Scientist: What surface of the target does this nanobody cover?

Colleague: It covers strands and adjoining loops of the anti-sigma F factor antagonist from Bacillota, where hydrophobic and aromatic side chains lie beside several glutamates. All structures and binding effects here are inferred by computation, not observed.

Scientist: The target sequence is: MKYQVQENCLTIFLPGELDHHNAEEIRKESDHLIEHNHIRYVIFDFADTKFCDSSGIGVIMGRYRKIYMLGGEVCAVHTSERIRKILMMSGVTKIMQIYEEEK

The starting nanobody, numbered sequentially rather than by an antibody scheme, is: QVQLVESGGGLVQAGGSLRLSCAASGFTLDDYTMAWFRRAPGKEREFVAAILPSGGRIFYTDSVKGRFTISRDHAKNTVSLQMNSLRPEDTAVYYCAAGESDFLFQRYFEYWGQGTRVTVSA

Co-folded model of the target and the binder:
């Protein structure tokens, strides 16, 4: 899993396809990082992500629930139009803001 | 002593426009990430827009994209939020914030204004 920790913030650089093949690894590694680094804020970076299925949505929701119970926040950055639509249709945007950079 | 003072809130009909302004004193805002947050009735405070000091990179929450514009006036030491095509869902108290970090979570903002109320009627 590609990531960065800075202060209480974990940035997860999501793979090109966020699916069954990588969901468990992301869950396990992020659990470890959240617990050992006292993470309260998670940024999901979708810059390289072209596809996200129900397994990928499950990973995002699981990280949200963990961080929510700790009193923290999560957000998404660098979403493509396709990924934004997937997040909206799945209901993830009801619990997580998408931050959009102006060019 | 550092202060942020918001102004420009008010009552407007849906589809209308408002311009919020935030005056900074006790520091030069050029070196800070400046942001607007809002709190709607019964909801938690949420991010609206930010302008970073490095390169002036600008971020918006997706629900305001294309309708709101954040800008900075270095000469007046102010940051503004132009709000167009307002919707009833934009009704909130709007807060100006300043932080030294590039992270956009409210926890990373050290200085906050008192807020200005925006009400958008149907």

What happens with F to W at position 105 and Y to F at position 108, both in the binder's CDR3?

Colleague: This candidate underperforms the start by a wide margin in silico. Originally, binder F105 lies against target Y41, V74, C75, I43 and E73, and binder Y108 also meets Y41. The candidate has no reliably predicted pose, and this pair alone cannot separate the replacements.

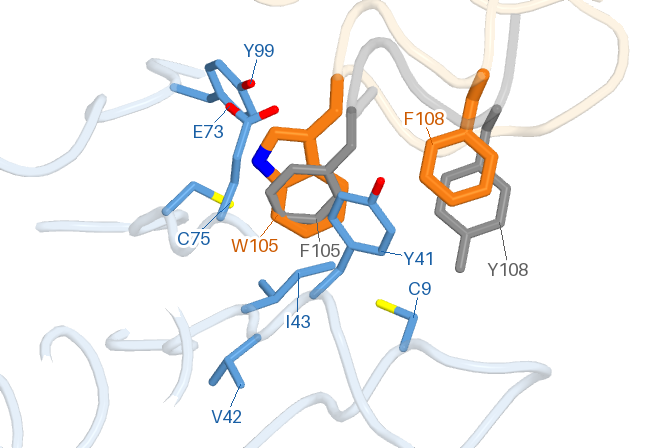
F to W at position 105 and Y to F at position 108 near target Y41 and I43, with old side chains gray, new ones orange and target residues blue. Dashes in these pictures mark polar contacts in a single prediction; the text follows the consensus of the predictions, so the two can differ.

Scientist: And F to L at position 59, in CDR2, with L to R at position 104, in CDR3?

Colleague: In silico it badly underperforms the incumbent, the best design so far. Binder F59 rests on target E101, and binder L104 on target Y99. Placement becomes uncertain, perhaps from losing a ring or charging a hydrophobic contact.

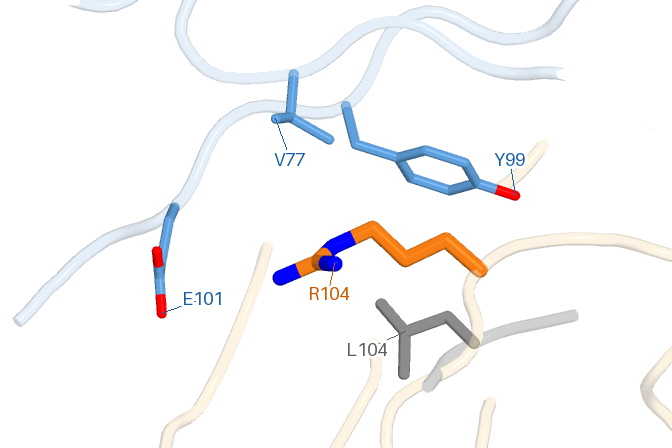
L to R at position 104, near target V77, Y99 and E101.

Scientist: What about F to V at position 103, in CDR3?

Colleague: It roughly matches the incumbent in silico and is not kept. Binder F103 covers target Q6, C9 and I43, whereas valine only grazes C9, and binder Y60 loses its hydrogen bond to target E102. The ring appears dispensable.

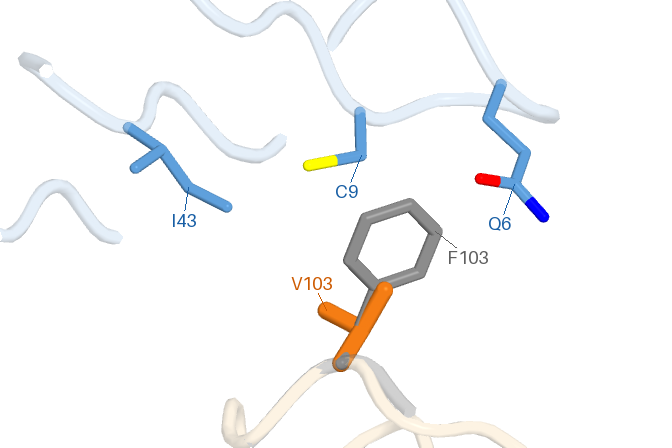
F to V at position 103, near target Q6, C9 and I43.

Scientist: And L to Y at position 104?

Colleague: That greatly underperforms in silico. Leucine sits against target Y99, but tyrosine yields no dependable pose, so this spot may prefer a smaller, aliphatic side chain.

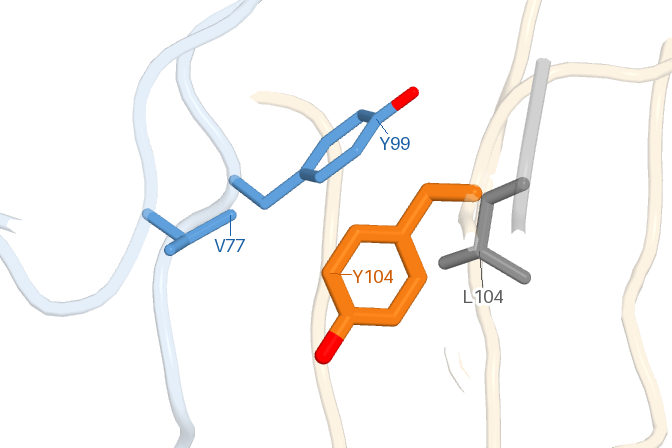
L to Y at position 104, near target V77 and Y99.

Scientist: How about I to P at position 58, in CDR2, with F to T at position 103?

Colleague: The pair underperforms severely in silico, with no settled placement. Binder I58 shares a backbone hydrogen bond with target E102. Proline might disrupt that pairing, or polar threonine might suit target C9 and I43 poorly.

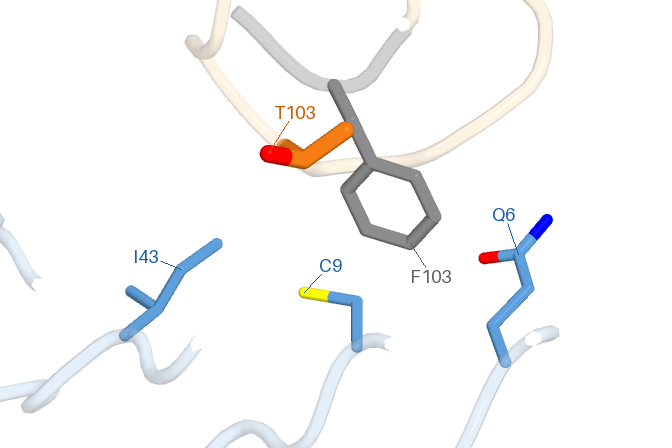
F to T at position 103, near target Q6, C9 and I43.

Scientist: What does Y to F at position 108 do alone?

Colleague: It outperforms in silico and becomes the incumbent. Both rings lie against target Y41, so the contacts don't explain why dropping the hydroxyl helps. The result does implicate tryptophan at 105 in the earlier pair.

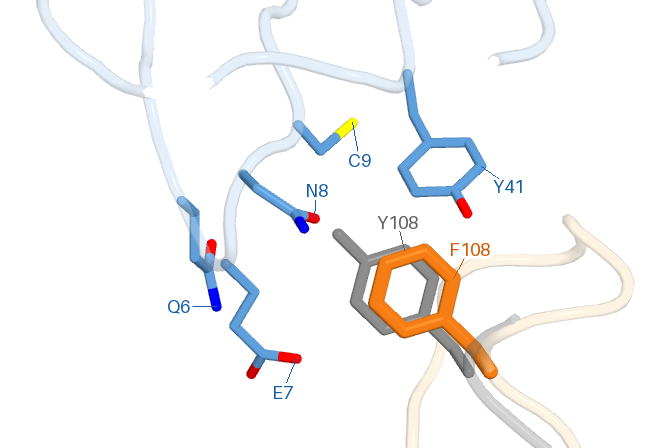
Y to F at position 108, near target E7 and Y41.

Scientist: And F to I at position 103 with Q to K at position 106, also in CDR3?

Colleague: This candidate strongly outperforms in silico, and both replacements carry forward. Where binder Q106 only brushes target E73, lysine forms a salt bridge. Binder I103 retains target Q6 and C9 but gives up I43. Binder F105 gains target V42 and binder F108 gains target E7, although binder Y60 loses its hydrogen bond to target E102. Charge pairing and a better seated loop are plausible causes, but neither replacement is isolated.

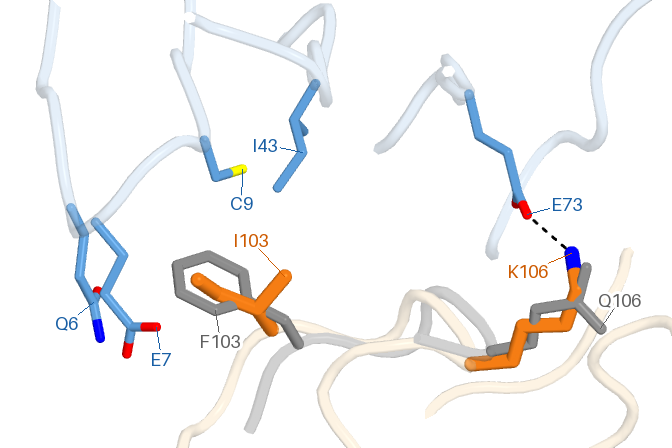
F to I at position 103 and Q to K at position 106, near target Q6, C9 and E73.

Scientist: What about I to F at position 103 with R to G at position 107, in the same loop?

Colleague: It underperforms the incumbent in silico. Phenylalanine regains target I43, but glycine gives up most of arginine's contact with target Y41, and binder F105 loses target V42. Less cover for Y41 or a floppier loop could contribute.

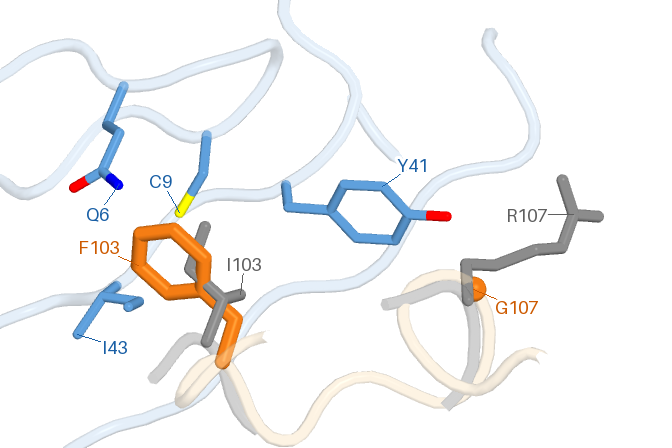
I to F at position 103 and R to G at position 107, near target Y41 and I43.

Scientist: And I to K at position 58 with S to H at position 101, in CDR3?

Colleague: In silico, these underperform heavily. Binder K58 preserves the backbone bond and packing with target E102, while binder H101 trades serine's faint touch on target Q6 for contact with E7. The contacts leave the drop unexplained.

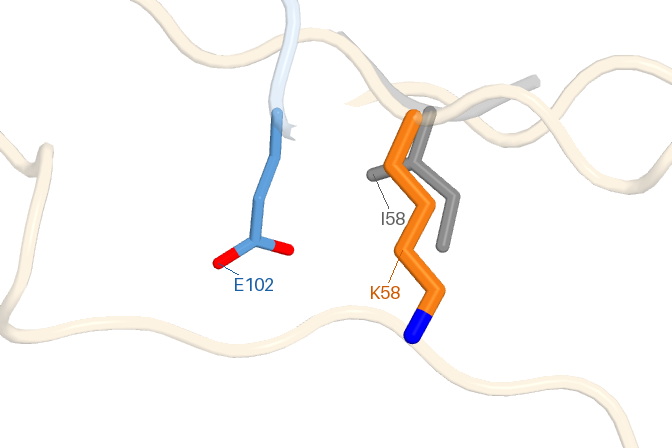
I to K at position 58, beside target E102.

Scientist: How does F to N at position 105 fare?

Colleague: It underperforms drastically in silico, and no trustworthy pose emerges. Phenylalanine spans the largely hydrophobic patch around target Y41, I43 and C75, which small, polar asparagine probably cannot cover.

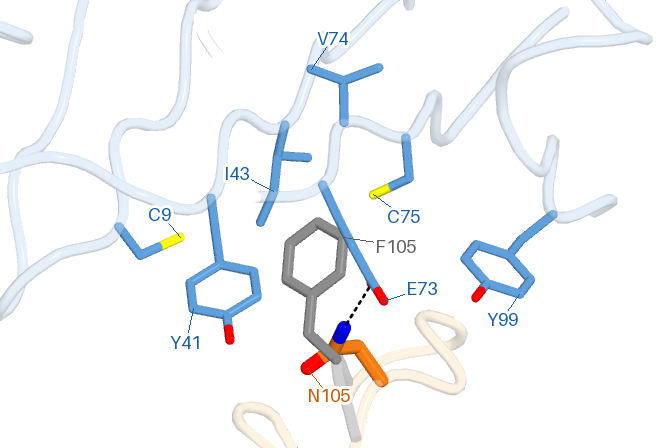
F to N at position 105, near target Y41, I43 and C75.

Scientist: What about P to R at position 53, in CDR2, with E to D at position 110, in CDR3?

Colleague: The pair outperforms in silico, giving a new incumbent. Neither position consistently touches the target, before or after. Elsewhere, binder F59 gains target Y99 and binder Y60 recovers its hydrogen bond to target E102. The effect may be indirect, through loop shape, and cannot be assigned to either replacement.

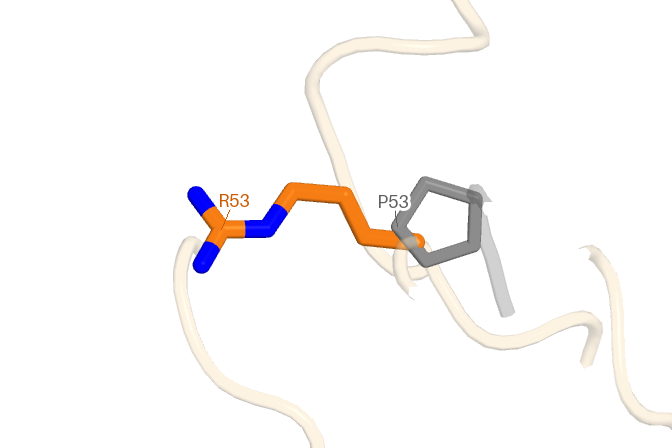
P to R at position 53, with no target residue close enough to draw.

Scientist: And I to Y at position 103 with F to Y at position 105?

Colleague: Together they underperform sharply in silico. Binder I103 and F105 cover the surface from target Q6 and C9 across to C75, but the tyrosines leave the pose unresolved. Their hydroxyls may be costly to bury there.

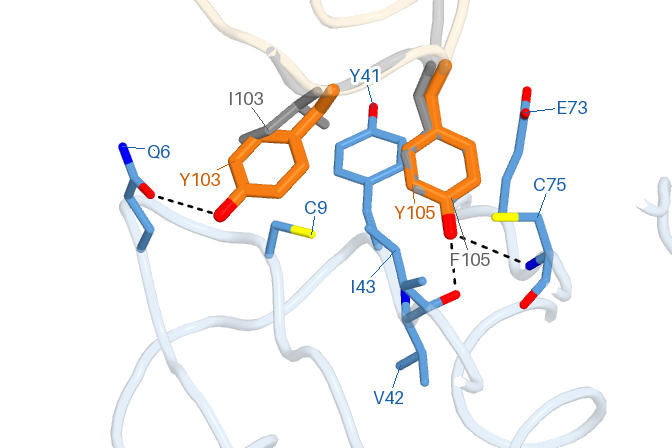
I to Y at position 103 and F to Y at position 105, near target C9, Y41 and I43.

Scientist: What does F to I at position 105 do?

Colleague: It greatly underperforms in silico. Of phenylalanine's broad patch, isoleucine retains only target Y41. New contacts from binder L104 to target Y99 and binder F108 to target C9 don't compensate. Hydrophobicity alone seems insufficient without the ring's shape and reach.

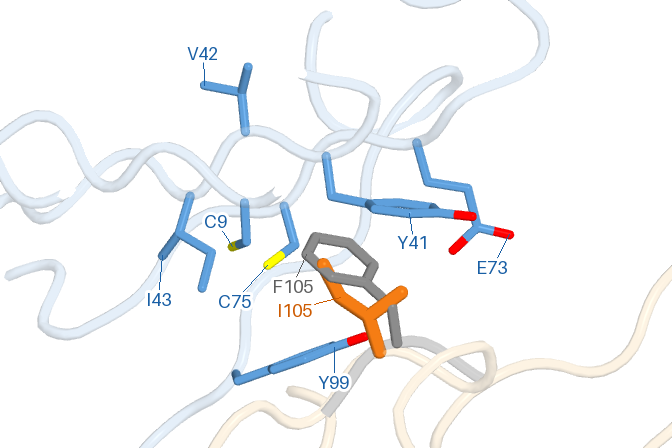
F to I at position 105, near target Y41, V42 and I43.

Scientist: How about I to M at position 103 with R to F at position 107?

Colleague: This candidate underperforms by a large margin in silico. Methionine still meets target Q6 and C9, and phenylalanine still meets target Y41. However, binder F105 loses target V42 and binder F108 loses target E7, suggesting a shifted loop.

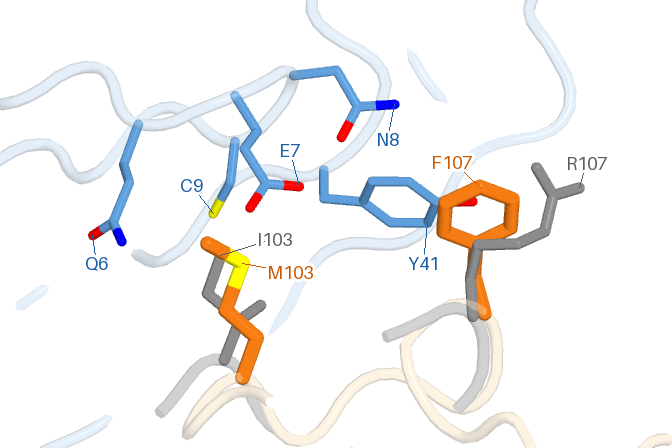
I to M at position 103 and R to F at position 107, near target Q6, C9 and Y41.

Scientist: And F to W at position 59?

Colleague: It is about level in silico, so the incumbent stays. The larger ring keeps target Y99 and E101 and adds V77, H78 and E100, while binder Y60 loses its hydrogen bond to target E102. Wider contact brings no clear predicted gain.

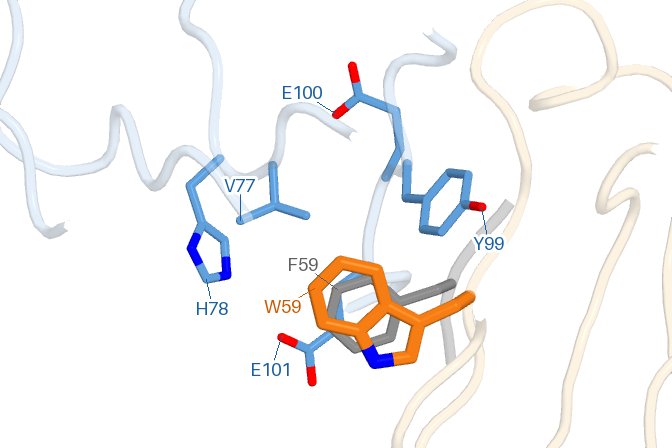
F to W at position 59, near target H78, Y99 and E101.

Scientist: What about F to N at position 59?

Colleague: In silico, it underperforms badly. Asparagine still reaches target E101 but loses Y99, suggesting that a ring spanning both matters.

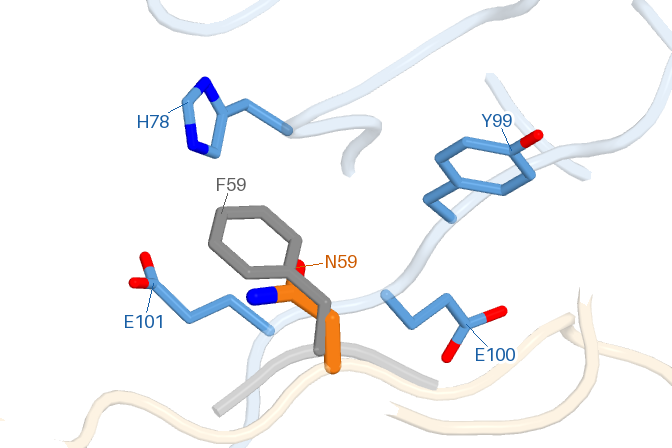
F to N at position 59, near target Y99 and E101.

Scientist: And F to Y at position 105 with F to L at position 108?

Colleague: The pair underperforms severely in silico and cannot be placed reliably. Both incumbent rings contact target Y41, with binder F108 also reaching target E7. Tyrosine at 105 is again suspect, though losing the ring at 108 could also matter.

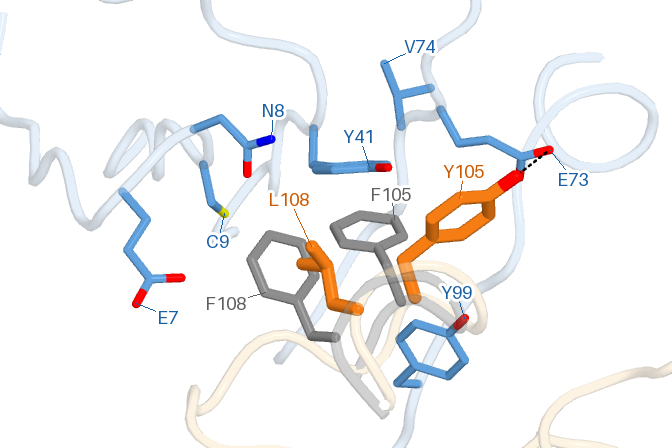
F to Y at position 105 and F to L at position 108, near target E7, Y41 and E73.

Scientist: How about R to H at position 57, in CDR2, with L to Y at position 104?

Colleague: It underperforms heavily in silico. Arginine's salt bridge to target E101 becomes a hydrogen bond, while tyrosine extends from target Y99 to I43 and V77. Tyrosine can thus be accommodated, but its poor showing alone suggests it carries a cost. The lost charge may add to that.

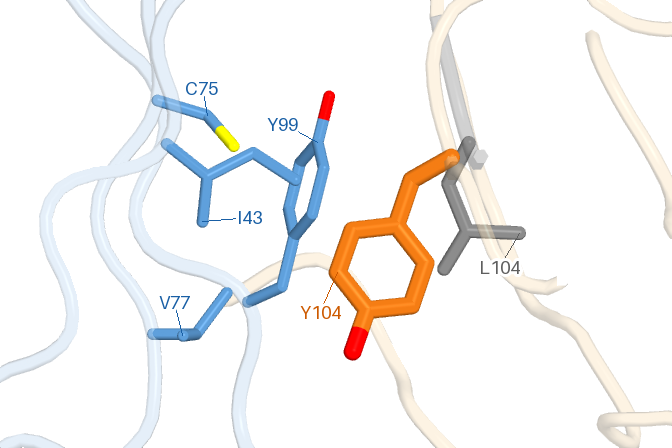
L to Y at position 104, near target I43, V77 and Y99.

Scientist: And F to Y at position 59?

Colleague: It roughly ties in silico and is not adopted. Tyrosine retains target Y99 and E101, adds H78, and hydrogen bonds to H78 and E101. Binder K65 also gains a salt bridge to target E100. The aromatic ring seems to matter more than these polar additions.

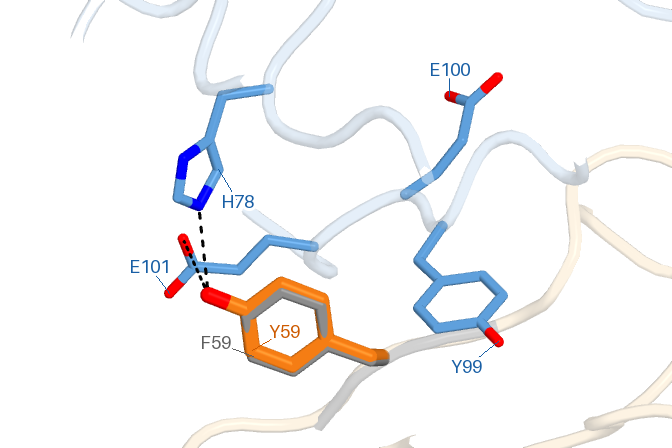
F to Y at position 59, near target H78, Y99 and E101.

Scientist: Which design is best overall?

Colleague: The incumbent carrying P to R at position 53, F to I at position 103, Q to K at position 106, Y to F at position 108 and E to D at position 110. It far outperforms the start in silico, with a confidently predicted interface.

Its sequence is: QVQLVESGGGLVQAGGSLRLSCAASGFTLDDYTMAWFRRAPGKEREFVAAILRSGGRIFYTDSVKGRFTISRDHAKNTVSLQMNSLRPEDTAVYYCAAGESDILFKRFFDYWGQGTRVTVSA

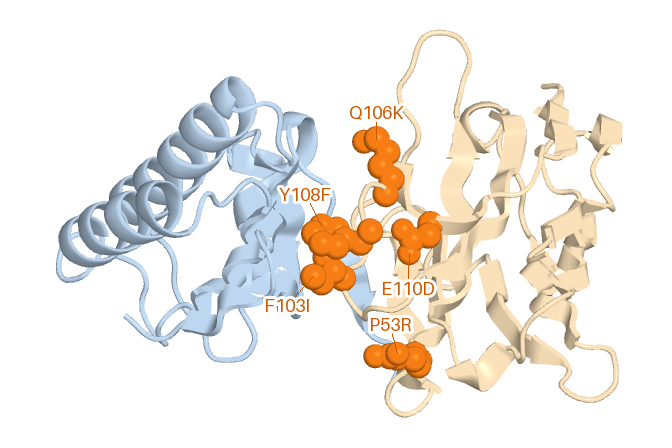
The final complex, with the target pale blue, the binder pale orange and side chains that differ from the start as orange spheres.

Scientist: So what does this target want from a binder?

Colleague: The predictions favor phenylalanine at binder position 105, spread over the patch around target Y41, I43 and C75. Around it they favor leucine at 104 against target Y99, and phenylalanine at 108 against target Y41. Arginine at 107 also covers Y41, though it is never replaced alone. Isoleucine at 103 and lysine at 106, opposite target E73, are favored as a pair, as are binder R53 and D110 away from the interface.

Along target Q97 to E102, the modelled interface relies on backbone pairing from binder I58, Y60 and D62, with binder R57 opposite target E101. Binder position 59 favors an aromatic ring, with F, W and Y about equal.

The predictions argue against smaller, larger or more polar side chains at binder position 105, tyrosine at 104 and asparagine at 59. They also caution against treating extra contacts as a gain in themselves.